The starting design was a 122-residue nanobody, modelled against a helix and the neighbouring strands of a DUF6968 family protein from Pseudomonadota.

Target: MPSQIFAAERIWFAVAPDGTEHEVVVAIGPPTKAERGEWRSVASVGCLETATHSIAGIDSWQAIELAMRFSARRIGHFAEIGWRFYWERGGELATAQDLACVS

Starting design: QVQLVESGGGSVQPGESLRLSCQASGRISDFHSVAWYRQAPGKQRELVARIFSDGLIEYGDSAWGRFTISRDNTRNTVYLQMTSLNVEDTAVYYCNGRRPVSPGSGRLEDYWGRGTQVTVSS

Backbone model:
Amino acid sequence: MPSQIFAAERIWFAVAPDGTEHEVVVAIGPPTKAERGEWRSVASVGCLETATHSIAGIDSWQAIELAMRFSARRIGHFAEIGWRFYWERGGELATAQDLACVS
Amino acid sequence: QVQLVESGGGSVQPGESLRLSCQASGRISDFHSVAWYRQAPGKQRELVARIFSDGLIEYGDSAWGRFTISRDNTRNTVYLQMTSLNVEDTAVYYCNGRRPVSPGSGRLEDYWGRGTQVTVSS
């Protein structure tokens, strides 16, 4: 697997609804300018899904901001289907709001 | 068994518009996300657009500025409105849906339609 260069990452302890334990890396890639003139940043939610998401913005700043918001909402989606996230094993609950800029 | 059925494909000239529809045999609102993918001959399948249950949208490179995904739960349908079509948009367009394997499982499974052909030629 090629190395992934991240602009930012957050590592959480995750528990699936069936009780299995996972390490989840929520990661944001550096923004790059795409062919049609938009900027794109990759959003990844680690083991929760294999696909990564390429998030478009008007400039590099917006692409990163939108990728972070996208990641927060993806975490919220998995929480809605029963996943729980923690800052560490035995630690405090982590939520989508912990990924949003205003929290 | 859940089935996704695409419609609205066809032949058009460059610059024209098409609207694709994806309808589920069950409820489209049961899907965690619904997406359009496309595959041109000799190319890998690529994401065109995805809409999540809460309305979050992801657009692929090919869709930026030209295509719009939307969901109408009343009509049980997800649409892809394509404008300013060009010959590079010629492909089979597939509807993809992801939903939980079972209530409370926390795992998602993919469902794929059989595709609808879009051909753009002068």

Every structure and outcome here was computed, with nothing measured in a laboratory. Numbering is sequential along each chain and follows no antibody scheme.

In the binder's CDR2, F52 and L56 rested on target F70 and H77, D54 paired with target R73, and E58 hydrogen-bonded to target H53. Binder Y59, G60, D61 and W64 met the patch around target R36 and R40, while CDR3 reached target I81 and W83.

## Variant 1: E58→S and R98→Q

Binder E58 had touched target H53 and F70, and binder R98 had formed a salt bridge with target E49 near target R74. Against the target, E58→S with R98→Q made for a worse predicted binder, so the starting design stayed. The serine kept only the F70 contact, and the glutamine had no steady partner. This variant alone could not separate their effects.

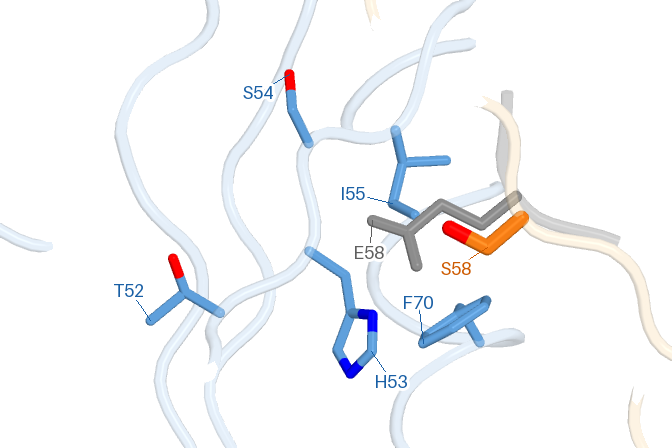
E58→S beside target H53 and F70, with the old side chain gray, the new one orange and target residues blue. Only one of the repeated predictions is pictured each time, with dashes for its possible hydrogen bonds; only those that persist from model to model count as bonds in the text.

## Variant 2: G106→T

The backbone of binder G106 had hydrogen-bonded to target W83. Carrying G106→T, the binder was predicted to be far weaker than the running best. It could not be placed reliably on the target, perhaps because this part of CDR3 had no room for a branched side chain.

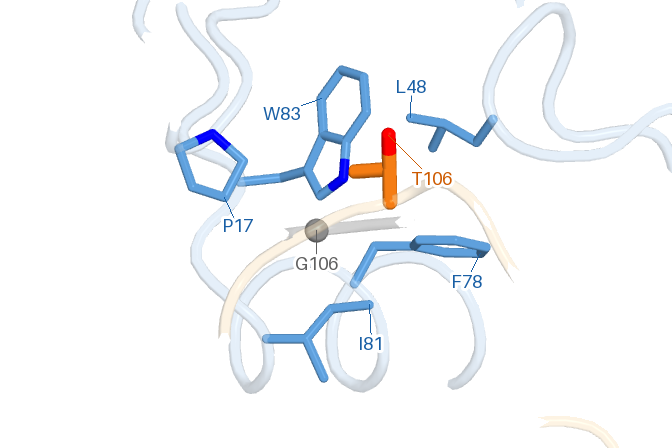
G106→T laid onto the earlier pose, near target L48, I81 and W83.

## Variant 3: R98→Q

Binder R98 had paired with target E49 while lying close to the positive target R74. In the prediction, R98→Q alone left the binder binding more tightly, and it became the running best. The glutamine made no steady contact, so relief of charge repulsion probably outweighed the lost salt bridge. This also pointed to E58→S as the harmful change in variant 1.

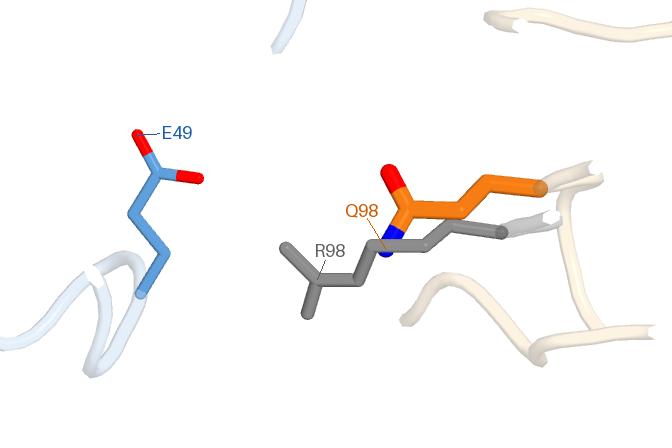
R98→Q beside target E49.

## Variant 4: L56→Y

Binder L56 had lain against target F70 and R73. The L56→Y variant, set against the running best, was predicted to be an equivalent binder and was not kept. Tyrosine covered the same residues, apparently adding little with its ring, while binder D54 lost a backbone hydrogen bond to target R73.

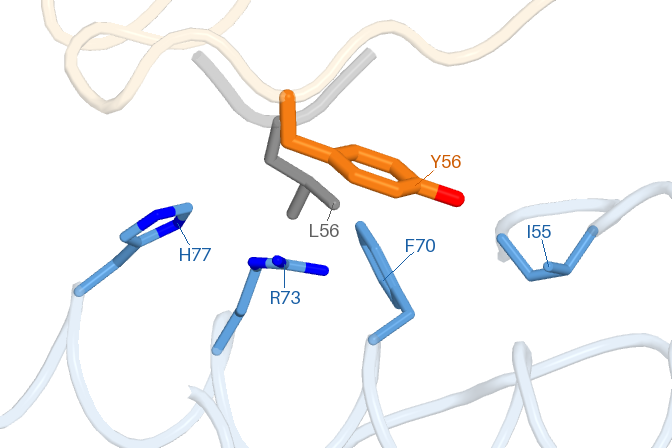
L56→Y near target F70, R73 and H77.

## Variant 5: D54→Y and E58→N

Binder D54 had bonded to target R73 and H77, and binder E58 to target H53. Together, D54→Y and E58→N made for a far worse predicted binder. No dependable pose emerged. Removing two acids from opposite an arginine-rich surface was a plausible cause, though neither change was isolated.

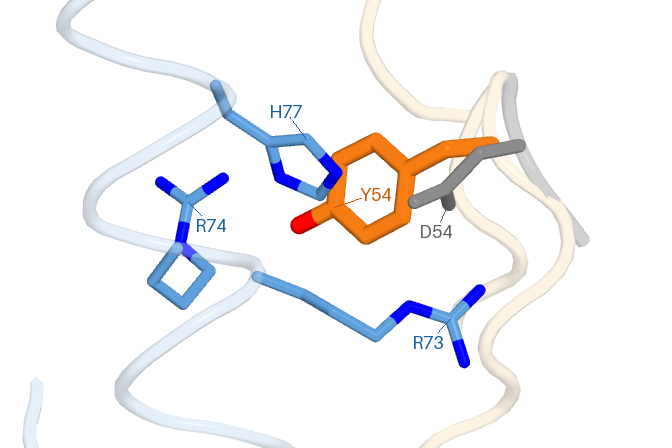
D54→Y laid onto the earlier pose, near target R73, R74 and H77.

## Variant 6: E58→W

Binder E58 had hydrogen-bonded to target H53 and leaned on target F70. With E58→W, the binder was expected to be far weaker than the running best. Tryptophan touched both residues and bonded to the backbone of target S54, but binder D54 and Y59 lost backbone hydrogen bonds. Added bulk, lost charge or both may have been responsible.

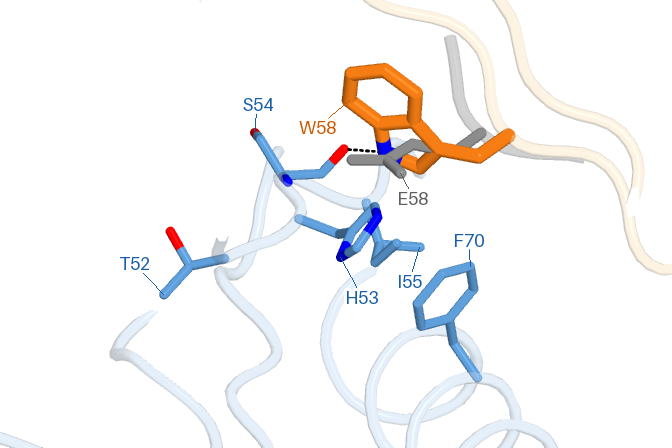
E58→W near target H53, S54 and F70.

## Variant 7: F52→L and E58→K

Binder F52 had sat on target F70, R74 and H77, with binder E58 on target H53 and F70. As modelled, F52→L with E58→K left the binder binding far less tightly. Its placement was uncertain. Putting a positive charge against a basic surface was a likely cause, but this pair could not establish that.

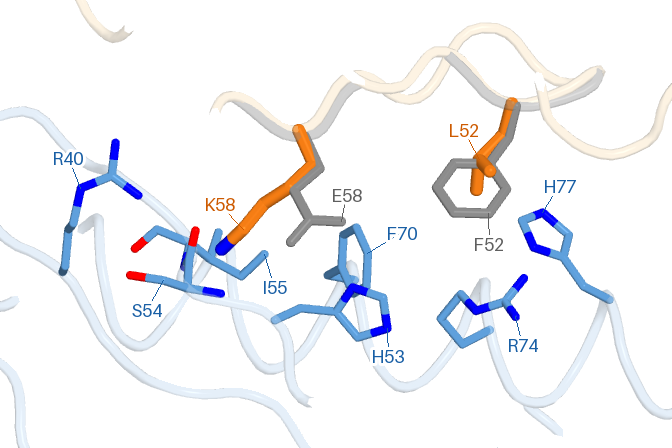
E58→K and F52→L laid onto the earlier pose, near target H53, F70 and R74.

## Variant 8: G106→A

Binder G106 had made backbone hydrogen bonds to target I81 and W83. Set against the running best, the G106→A variant was a weaker predicted binder. Alanine traded those bonds for packing against target L48 and W83, and CDR2 shifted its contacts, with binder F52 and D54 leaving target H77. As with threonine, a side chain here seemed to disturb the close approach that glycine allowed.

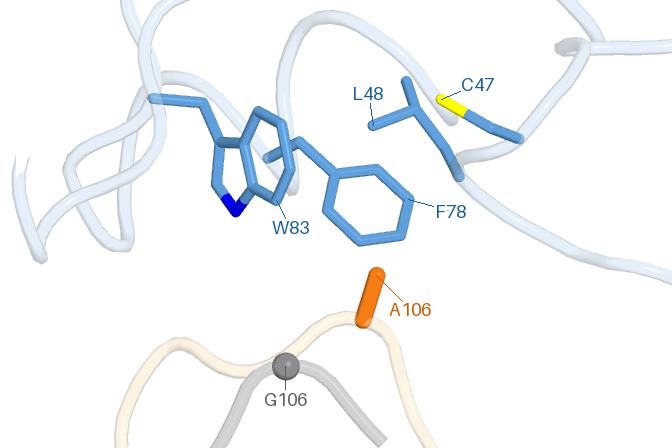
G106→A near target L48, F78 and W83, with the old binder laid onto the new pose.

## Variant 9: F52→W and E58→P

Binder F52 had covered target F70, R74 and H77, while binder E58 bonded to target H53. Against the target, F52→W with E58→P made for a much worse modelled binder. Tryptophan extended to target H53, proline touched only target F70, and binder Y59 lost its bond to target R40. Proline removed the acid and may have distorted the strand, although the larger ring could also have contributed.

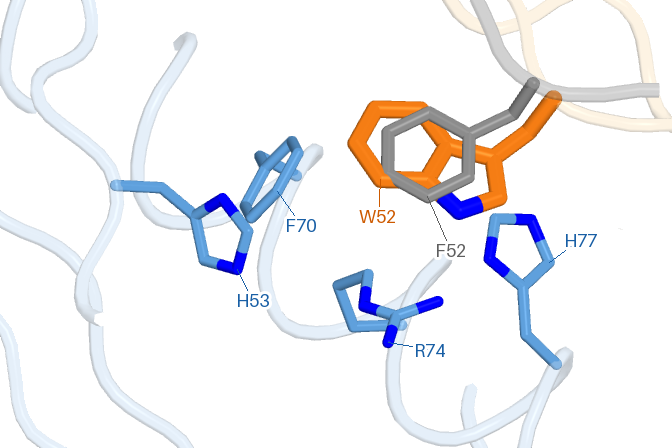
F52→W among target H53, F70, R74 and H77.

## Variant 10: S105→M

Binder S105 had only grazed target P17. Carrying S105→M, the binder was predicted to be about as strong as the running best, and the change was dropped. Methionine made the same faint contact, suggesting there was little to grip at this edge.

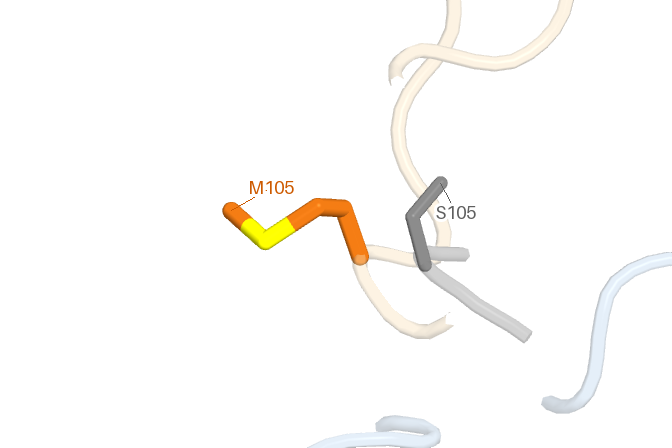
S105→M, with no target residue close enough to be drawn.

## Variant 11: E58→Q

Binder E58 had rested on target H53 and F70, hydrogen-bonding to the histidine. In the prediction, E58→Q left the binder binding far less tightly. Glutamine preserved all those contacts, although binder D61 lost a backbone bond to target R36. Because glutamine is nearly the same shape as glutamate, the negative charge probably mattered, even without a salt bridge. That reading fitted the other replacements here too.

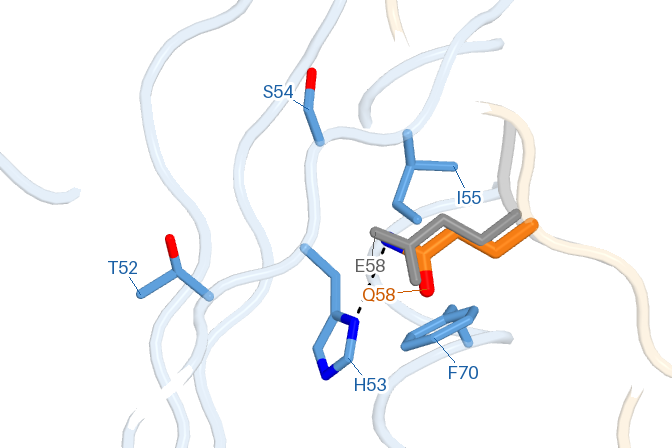
E58→Q near target H53, I55 and F70.

## Variant 12: R99→L and G104→R

Binder R99 had lacked a steady partner, and binder G104 had brushed target P17 and I81. The variant with R99→L and G104→R was a stronger predicted binder than the running best, and both changes were carried forward. The leucine made no lasting contact, the new arginine bonded backbone to backbone with target D18, and binder D54 lost its backbone bond to target R73. CDR3 may have settled more favorably, but neither change could be credited alone.

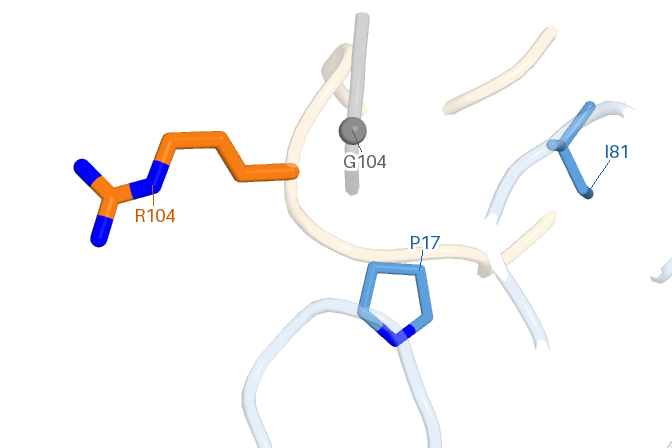
G104→R near target P17 and I81.

## Variant 13: L56→I

Binder L56 had packed against target F70, R73 and H77. L56→I made for a worse predicted binder. Isoleucine no longer reached target H77. Since tyrosine had been tolerated without that contact, branching next to the backbone may have been the underlying problem.

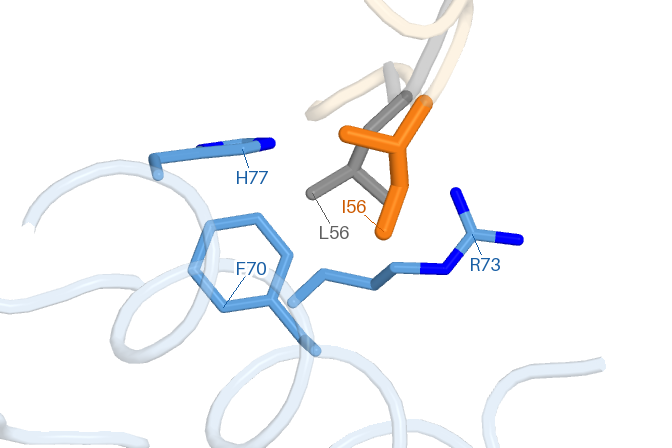
L56→I near target F70, R73 and H77.

## Variant 14: D54→W and S105→F

Binder D54 had bonded to target R73 and H77, while binder S105 skimmed target A16, P17 and D18. Carrying D54→W and S105→F, the binder was expected to be far weaker than the running best. It found no reliable pose. Position 105 had accepted methionine, so suspicion fell, without proof, on replacing the salt-bridging aspartate with a large ring.

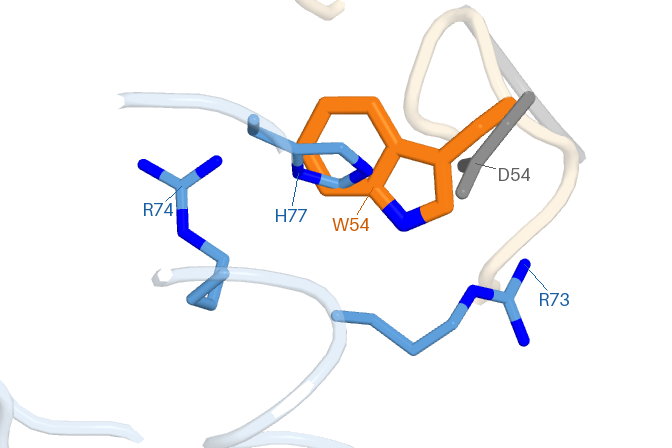
D54→W laid onto the earlier pose, near target R73, R74 and H77.

## Variant 15: F52→L

Binder F52 had pressed on target F70, R74 and H77. As modelled, F52→L left the binder binding more tightly, and it became the running best. Leucine kept those contacts and added target R73. Binder S53 replaced D54 in bonding to target H77, and binder H32 switched its hydrogen bond from target R74 to E80. The smaller side chain probably let the loops fit the helix better, which made E58→K the likelier culprit in variant 7.

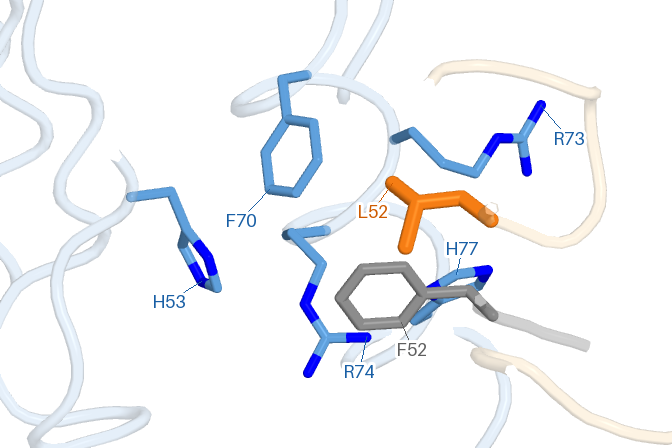
F52→L among target F70, R73, R74 and H77.

## Variant 16: S53→F and Y59→K

Binder S53 had hydrogen-bonded to target H77, and the backbone of binder Y59 to target R40. Set against the running best, the variant with S53→F and Y59→K was a far weaker predicted binder. Its position on the target was unresolved. Phenylalanine may have crowded the helix, or lysine may have been repelled by target R40.

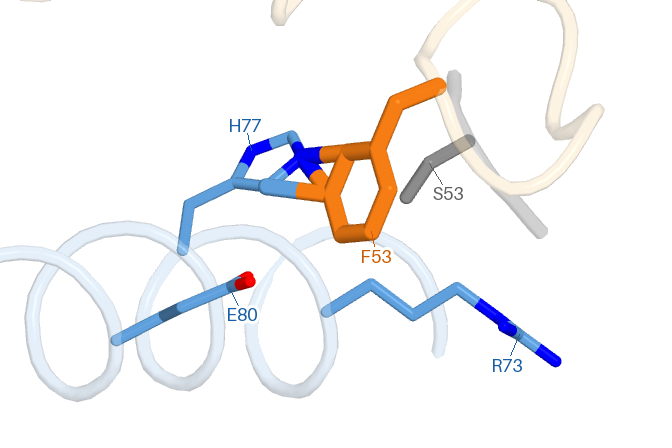
S53→F near target R73, H77 and E80.

## Variant 17: L56→Y and S105→I

Binder L56 had rested on target R69 and F70, while binder S105 lightly touched target P17 and I81. Against the target, L56→Y with S105→I made for a far worse predicted binder. Tyrosine met only target R73, isoleucine grazed target P17, and binder E58 left target F70. The tyrosine tolerated earlier may no longer have fitted after F52→L, or isoleucine may have strained CDR3.

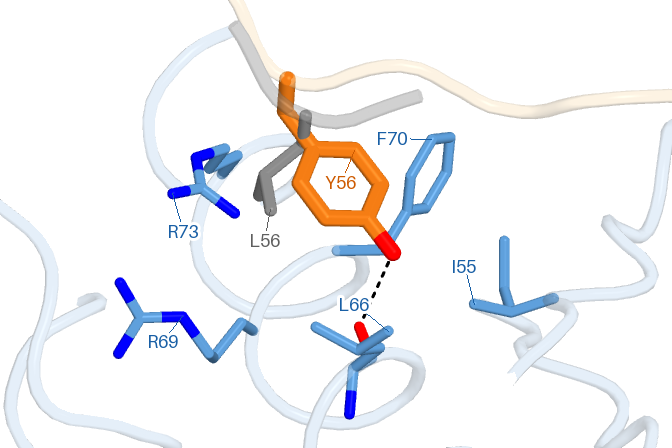
L56→Y near target R69, F70 and R73.

## The resulting design

The overall best was variant 15, which carried F52→L, R98→Q, R99→L and G104→R. It was predicted to bind far better than the starting design, with a confidently modelled interface in which binder Q98 hydrogen-bonded to target R74.

Final design: QVQLVESGGGSVQPGESLRLSCQASGRISDFHSVAWYRQAPGKQRELVARILSDGLIEYGDSAWGRFTISRDNTRNTVYLQMTSLNVEDTAVYYCNGQLPVSPRSGRLEDYWGRGTQVTVSS

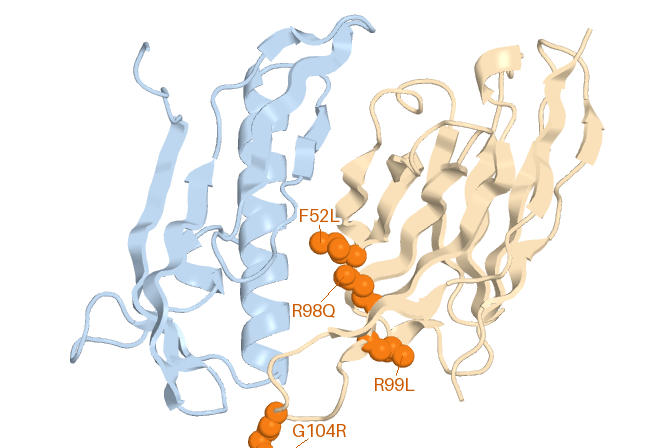
The final complex, with the target pale blue, the binder pale orange and the changed side chains as orange spheres.

The predictions favored a binder whose CDR2 combined moderate hydrophobic side chains with acids. Leucines at binder positions 52 and 56 covered the helix around target F70, binder D54 paired with target R73, and the small, polar binder S53 bonded to target H77. Glutamate at binder position 58, facing target H53, was preferred even to glutamine. On either side, binder D61 and W64 held the patch around target R36 and R40, while binder G106 and L108 met target I81, with the glycine also bonding to target W83.

The same predictions argued against removing the acid at binder position 58, adding a side chain at 106, placing isoleucine at 56 or keeping arginine at 98 near target R74. Large aromatics at binder positions 53 and 54 also looked unfavorable, although they were seen only alongside other changes.